# Reading the interface of a minibinder against a tail collar domain

Target, the tail collar domain from Rivihabitans pingtungensis: MEAFIGTIMPWAGNYVPQGWLACDGATYSFMQQSQFQALYAVIGNTYGGSSAAQTFAVPDLRGRVPMGAGNALRPGTVTTLSVGAGTTQLPALAVNYIICYNGLFPMRDD

Starting minibinder, 84 residues: QLKELPEEELDRFQRLFFQEVYLYEQKHGFRFQFEPIESLSPGESANDVLLRNMERFRREAERIGDVPQEFLNIFEEYKRLRRQ

Folding the sequences together gives this model.
């Protein structure tokens, strides 16, 4: 099964699969690295980069919990969550996150 | 004399253009080559590069005999905004 370009998923493998990028906040030139042009078309500069510099960035999910976006938190917003008081800590397990750059193009309905 | 579209509008048109190019390439088995920013002439901007690449794409699509209407709509709107 092929993924839609722009799909983000947790990944436990030792290598980032072909057609995917690590969600590590890296910036790419969509003019010099043409394989990423479709991903740029899908996500734009939501997570960084500059259209004037012909660049975009993938999300940086290292050390972060992805959460649902909406009216209060727009896509690309970096925020912190308050939990309890004092030294409260939550158990967590780090996994890598990856984003698809080569797959099905997500068409928009008219 | 052409207006420089601000970042958000430039981003919108670049994304629309690359979507149309990607779909066209899939349909025709064709890879369109874009000029990178470092090939800009003095005084050119990313807006100028986008306009030039849209013109190149149109000419290639005309040569192939299939110019997508959605691309033309995007191209004409972009040109209209650049002239304001």

The site includes a helical stretch around target Y40, the small side chains of target S50 to A53, and loops bearing target F30, M31, Q54 and F105. The binder meets it mainly with helix 1 and the following loop. All structures and outcomes here are computed predictions, not laboratory measurements.

Each variant is compared with the parent sequence, the best design up to that point. Target residues are always identified as such, and all others belong to the binder.

## Helix 1 and the adjoining loop

Q: What does R15E do in the middle of helix 1?

A: Predicted binding is reduced. R15 lies across target Y40, A41 and G44 and hydrogen-bonds to the backbone of target A41 and V42. Glutamate still meets target G44 but bonds to the backbone of target N45 instead. Its inability to donate hydrogen bonds to backbone carbonyls probably matters here.

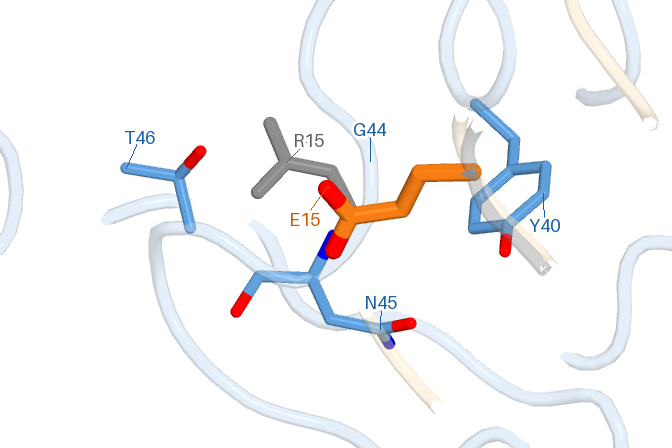
R15E near target Y40, G44 and N45, with the old binder laid onto the new pose, the old side chain gray, the new one orange and target residues blue. Each close-up shows one of several predicted models, with close polar atoms joined by dashes; the text counts only contacts that most of the models share.

Q: How does the loop edit F34M fare?

A: Predicted binding is essentially unchanged. F34 rests against target M31 and Q37, whereas methionine reaches only target M31. A flexible nonpolar chain seems an adequate substitute for the ring.

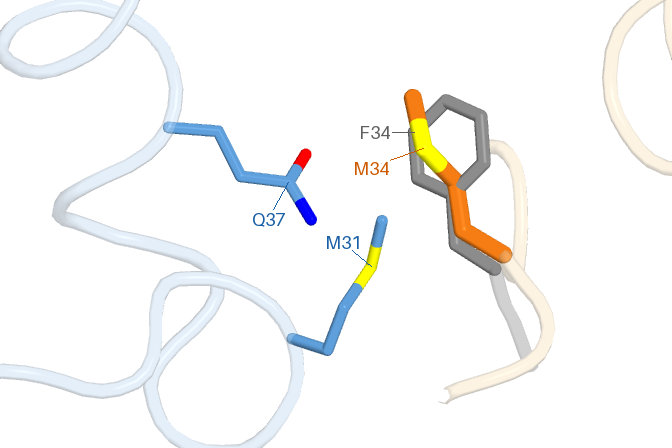
F34M beside target M31 and Q37.

Q: What follows from E7K/F18M, both in helix 1?

A: There is little predicted effect. E7 hydrogen-bonds to target S50 and the backbone of target S51 and A52, while lysine only grazes target G49. M18 keeps the ring's contacts with target F30, Q37 and Y40, trading target M31 for A41. Nearby, D11 and Q14 lose their hydrogen bonds to target Y40, although new contacts, including D11 with target N45, may compensate.

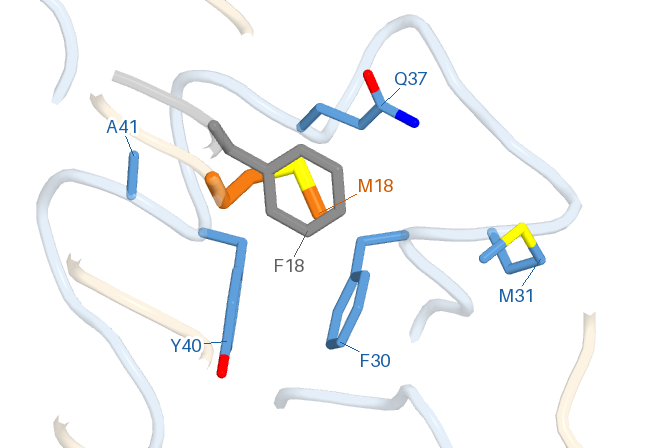
F18M among target F30, M31, Q37, Y40 and A41.

Q: What happens when Q14I/R15M makes neighboring helix positions nonpolar?

A: This variant is predicted to bind more weakly, and its placement on the target is uncertain. In the parent sequence, Q14 contacts target F30 and hydrogen-bonds to target Y40 and the backbone of target S51, while R15 also bonds to target backbone. Neither replacement offers such side-chain bonds, a plausible cause, though the edits' effects cannot be separated.

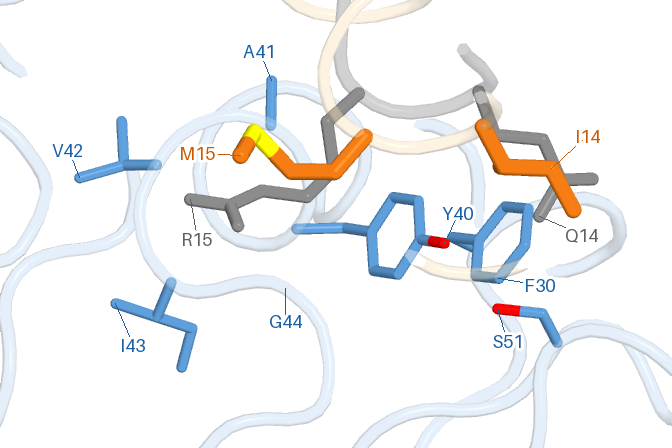
Q14I/R15M with target F30, Y40, A41, V42 and S51.

Q: How does D11L affect the design?

A: The predicted effect is strongly negative. D11 hydrogen-bonds to target Y40 and S51, linking separate parts of the site. No reliable bound structure emerges with leucine, but a likely problem is that a hydrocarbon side chain cannot partner those hydroxyl groups.

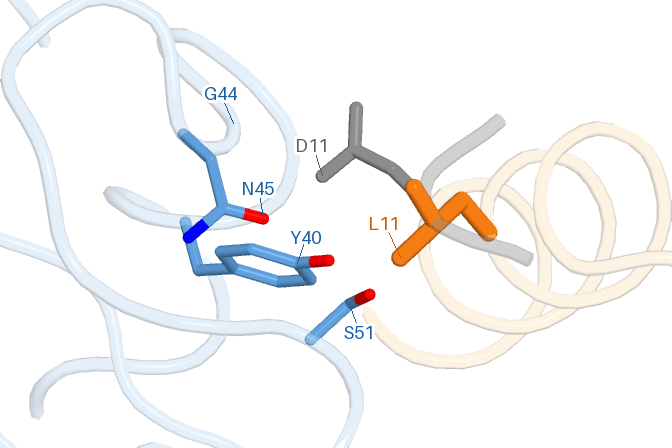
D11L near target Y40, G44, N45 and S51.

Q: What comes of L10R/L23F, toward opposite ends of helix 1?

A: Predicted binding is reduced. L10 sits against target S51 and A52, and L23 against target M107. The variant cannot be positioned with confidence, so it is unclear whether the added charge, the larger ring or both are responsible.

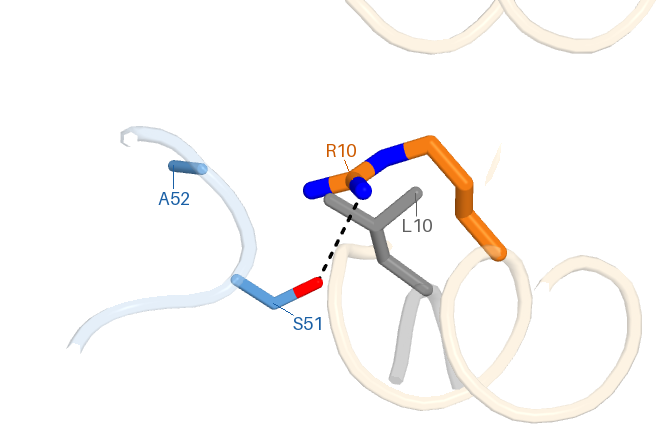
L10R beside target S51 and A52.

Q: What is the effect of Q19L?

A: It is predicted to weaken binding. Glutamine and leucine both lean on target F105, and the only contact lost is the distant hydrogen bond from E7 to target S50. The local contacts do not explain the result.

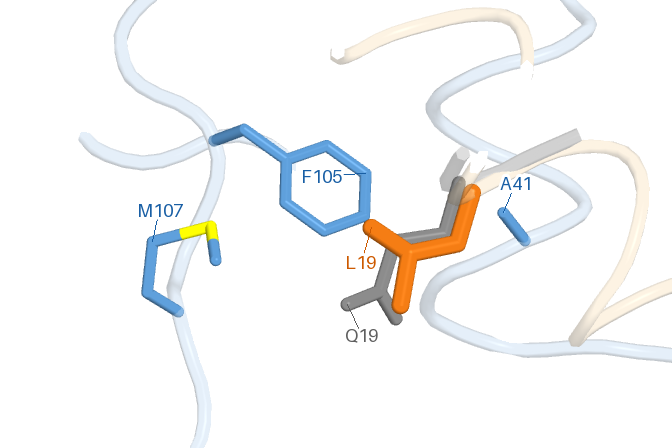
Q19L with target A41, F105 and M107.

Q: How does the combination L10F/D11L perform?

A: It is predicted to bind much more weakly, with no dependable bound arrangement. The edits enlarge the side chain facing target S51 and A52 and remove the carboxylate that bonds to target Y40 and S51. D11L alone causes a large predicted loss, so L10F need not contribute.

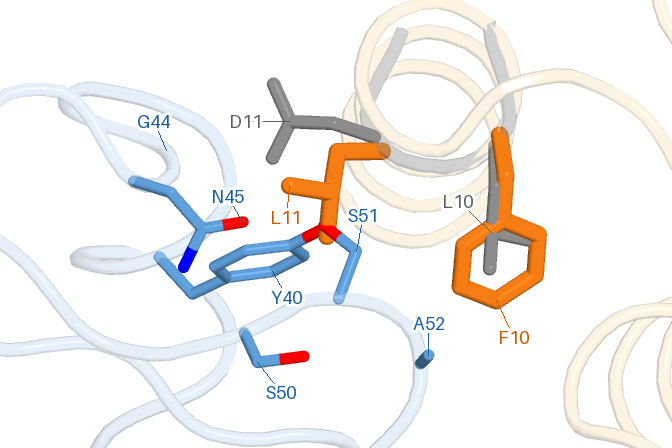
L10F/D11L laid onto the earlier design's pose, near target Y40, N45, S51 and A52.

## The loop facing target M31 and Q54

Q: What does P36S do in the binder's loop?

A: Predicted binding is greatly improved, and this variant becomes the parent sequence. Proline only brushes target M31, Q32 and Q54, whereas serine settles against target M31. The E35 backbone gains a hydrogen bond to target Q54, and E70 in helix 3 forms a salt bridge with target R108.

In exchange, Q14 loses contact with target F30, and Y22 with target I5 and G103. Proline's ring restricts the backbone, so removing it may let the loop fit the target more closely.

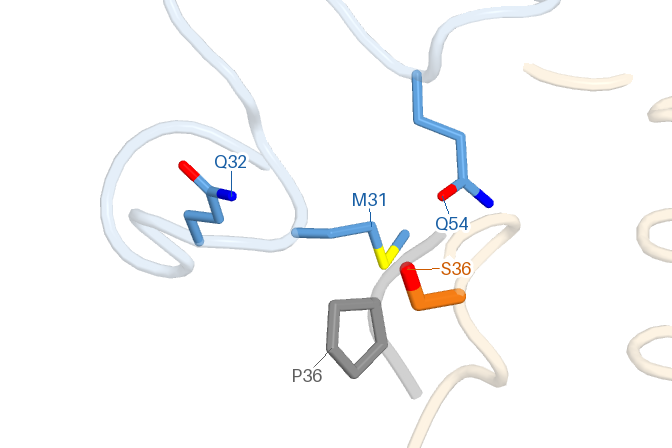
P36S beside target M31, Q32 and Q54.

## The face and flank of helix 1

Q: With S36 in place, what does L16E change?

A: Predicted binding stays about the same. L16 has only a glancing contact with target R108, and glutamate makes no lasting contact with the target. Placing an opposite charge nearby does not ensure a salt bridge.

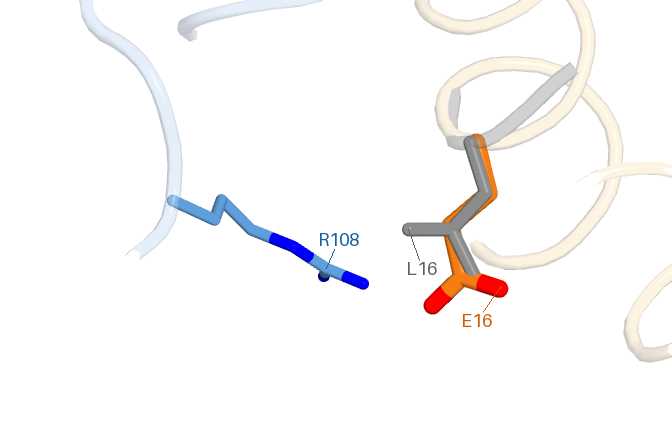
L16E near target R108.

Q: What is the outcome of E7M/F18I?

A: The predicted effect is negative. M7 lies against target S51 and A52 without glutamate's hydrogen bonds, and I18 keeps target F30, Q37 and Y40 but loses target M31. The bonds from Q14, E35 and E70 to target Y40, Q54 and R108, respectively, also disappear. Since E7K/F18M is tolerated in the earlier parent sequence despite similar local losses, isoleucine's branched shape may fit poorly, but neither edit is tested alone.

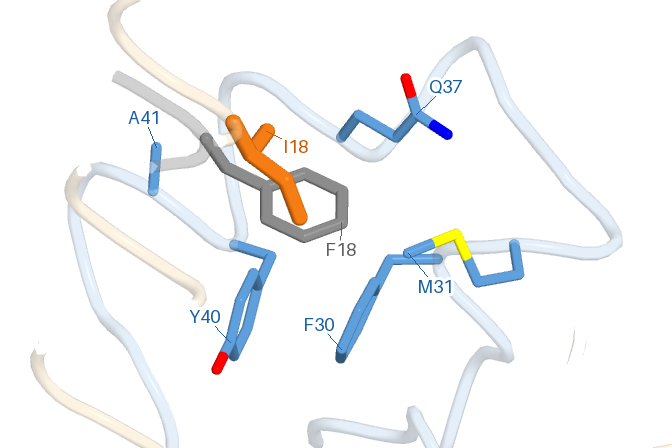
F18I among target F30, M31, Q37, Y40 and A41.

Q: How does the interface respond to Y22W?

A: Predicted binding is sharply reduced. Tyrosine fits against target A38 and F105, while tryptophan retains only target F105. The links from E35 to target Q54 and E70 to target R108 are lost too, suggesting that the larger ring shifts how the binder sits.

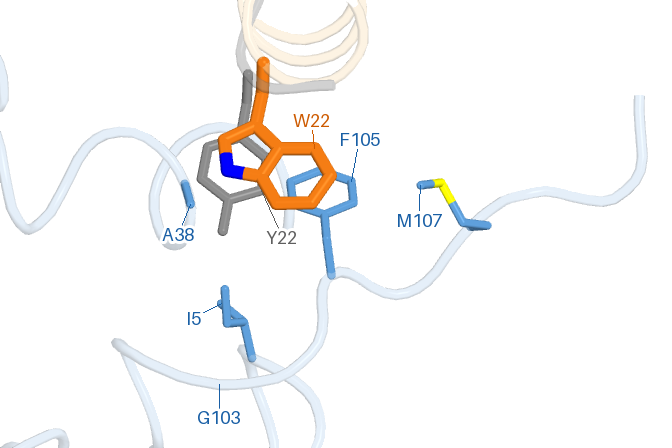
Y22W with target I5, A38, G103, F105 and M107.

Q: What happens when Q14E swaps an amide for a carboxylate?

A: The variant is predicted to bind far more weakly. Q14 hydrogen-bonds to target Y40 and the backbone of target S51, but E14 only rests against target F30. Contacts from L10, D11 and E35 are also lost, although Y22 regains target I5 and G103. With size almost constant, likely causes are the missing hydrogen-bond donor and a new negative charge one turn from D11.

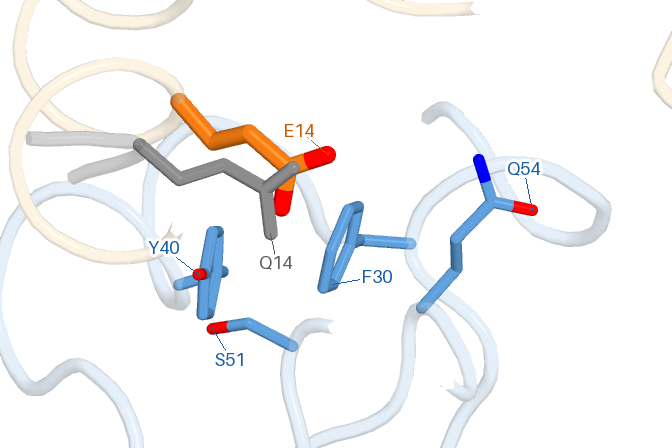
Q14E near target F30, Y40, S51 and Q54.

## Helix 3 alongside the main contact surface

Q: What results from R15Q/E70K?

A: Predicted binding is roughly unchanged. Glutamine preserves arginine's hydrogen bonds to the backbone of target A41 and V42, and position 70 exchanges a salt bridge with target R108 for one with target D110. Taken with R15E, this suggests that position 15 needs a donor more than a positive charge, though these edits could offset each other.

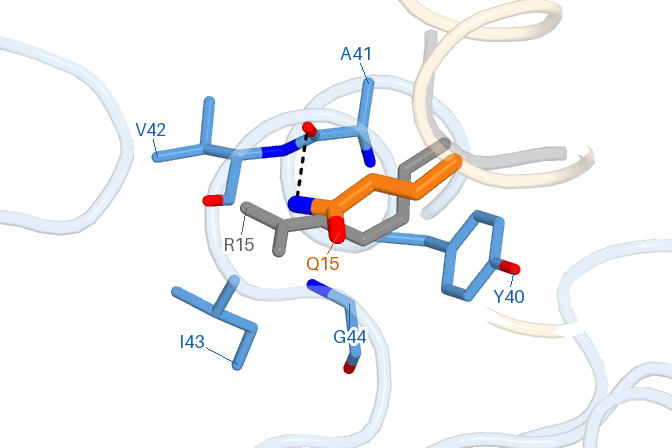
R15Q beside target Y40, A41, V42, I43 and G44.

Q: What results from I37V/E70R?

A: The variant is predicted to bind more tightly, so both edits join P36S in the parent sequence. Like isoleucine, V37 contacts target A53 and Q54 and bonds to the latter through its backbone. R70 gives up the salt bridge with target R108 and merely skims target M107.

Elsewhere, Q14 regains target F30 and E38 nestles against target Q32, while E7, D11 and F34 shed some contact. A subtle repositioning may explain the gain, but neither edit can be credited alone.

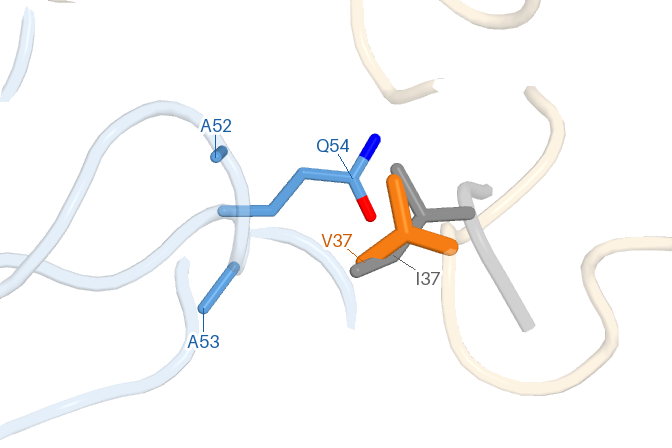
I37V beside target A52, A53 and Q54.

## Position 14, helix 2 and the periphery

Q: How does Q14M/V49L compare with this parent sequence?

A: Predicted binding is reduced. Methionine lies against target F30, Y40 and S51 but lacks glutamine's hydrogen bonds. Position 49, in helix 2, remains at the fringe of target Q54. E7 also loses its hold on target S50 and S51, and R15 comes near the like charge of target R108. Either edit could contribute.

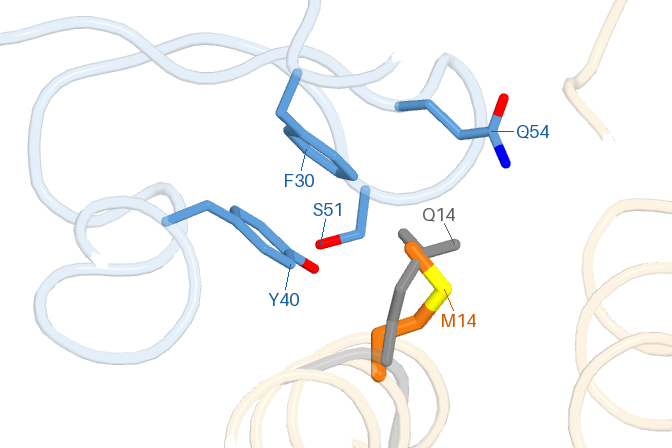
Q14M with target F30, Y40, S51 and Q54.

Q: What does F30V do in the binder's own loop?

A: The predicted effect is about neutral. Neither side chain makes sustained contact with the target, which probably explains the tolerance.

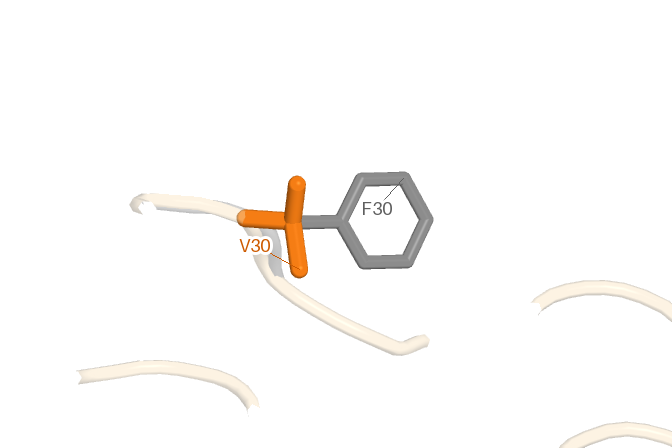
The binder's F30V edit, with no target residue close enough to draw.

Q: What does V49L do by itself?

A: Its predicted effect is negative. Valine and leucine both make only marginal contact with target Q54. However, E38 loses its hydrogen bond and close fit with target Q32, and Q14 loses target F30, despite gains by E7, D11 and F34. The extra bulk may act indirectly by nudging the loop, and could account for the Q14M/V49L result.

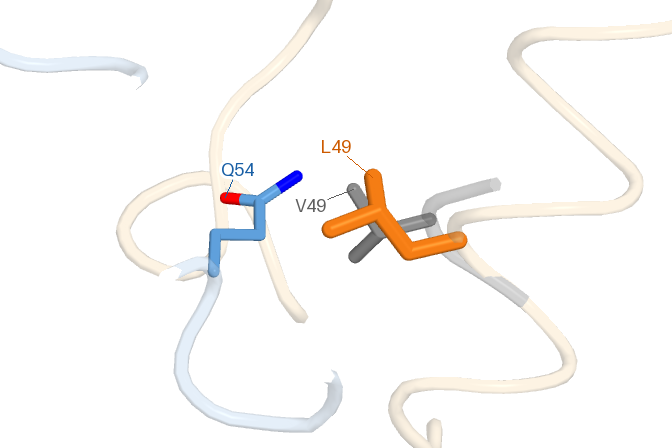
V49L near target Q54.

Q: How does Q1H/Q14M fare?

A: It is predicted to bind more weakly. Position 1 has no persistent target contact before or after. M14 again meets target F30, Y40 and S51 without hydrogen bonding, and E7 loses its bond to target S50. Q14M is the likelier cause given its location, although it is not isolated.

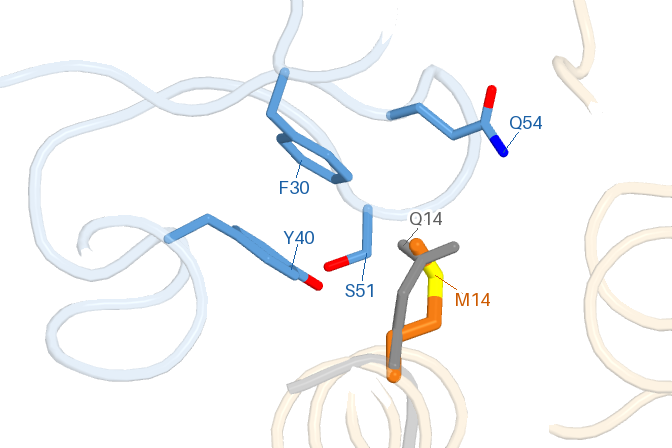
Q14M among target F30, Y40, S51 and Q54.

## The whole interface

The best design carries P36S/I37V/E70R. It is predicted to bind much more tightly than the starting design, with a confidently modelled interface.

Final sequence: QLKELPEEELDRFQRLFFQEVYLYEQKHGFRFQFESVESLSPGESANDVLLRNMERFRREAERIGDVPQRFLNIFEEYKRLRRQ

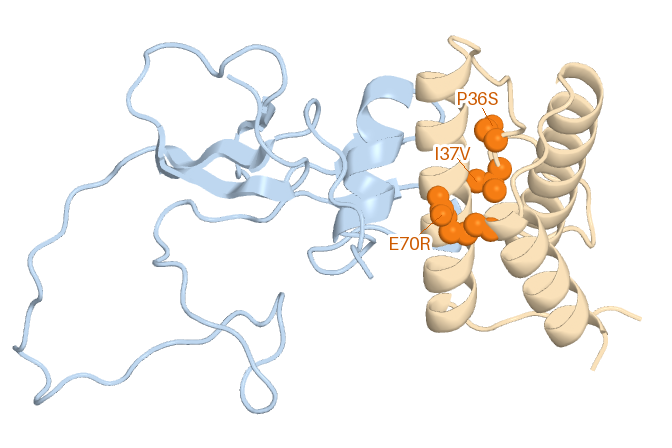
The final complex, with the target pale blue, the binder pale orange and the side chains changed by P36S/I37V/E70R as orange spheres.

## What this target wants from a binder

The predictions favor a helix with a polar center: aspartate at 11 and neutral glutamine at 14 facing target Y40 and S51, and a donor such as arginine or glutamine at 15 facing the backbone of target A41 and V42. Around that center, L10 covers target S51 and A52, F18 meets target F30 and M31, Q19 and Y22 lie against target F105, and L23 reaches target M107.

In the loop, they favor serine over proline at 36, with the backbones of 35 and 37 bonding to target Q54 and E38 to target Q32. V37 and R70 are favored as a pair, and a salt bridge from 70 appears dispensable. Binder positions 16, 30 and 34 tolerate the replacements tried.

The predictions argue most strongly against leucine at 11, glutamate at 14 and tryptophan at 22. They also disfavor glutamate at 15, leucine at 19 or 49 and, on evidence from paired edits only, nonpolar side chains at 14.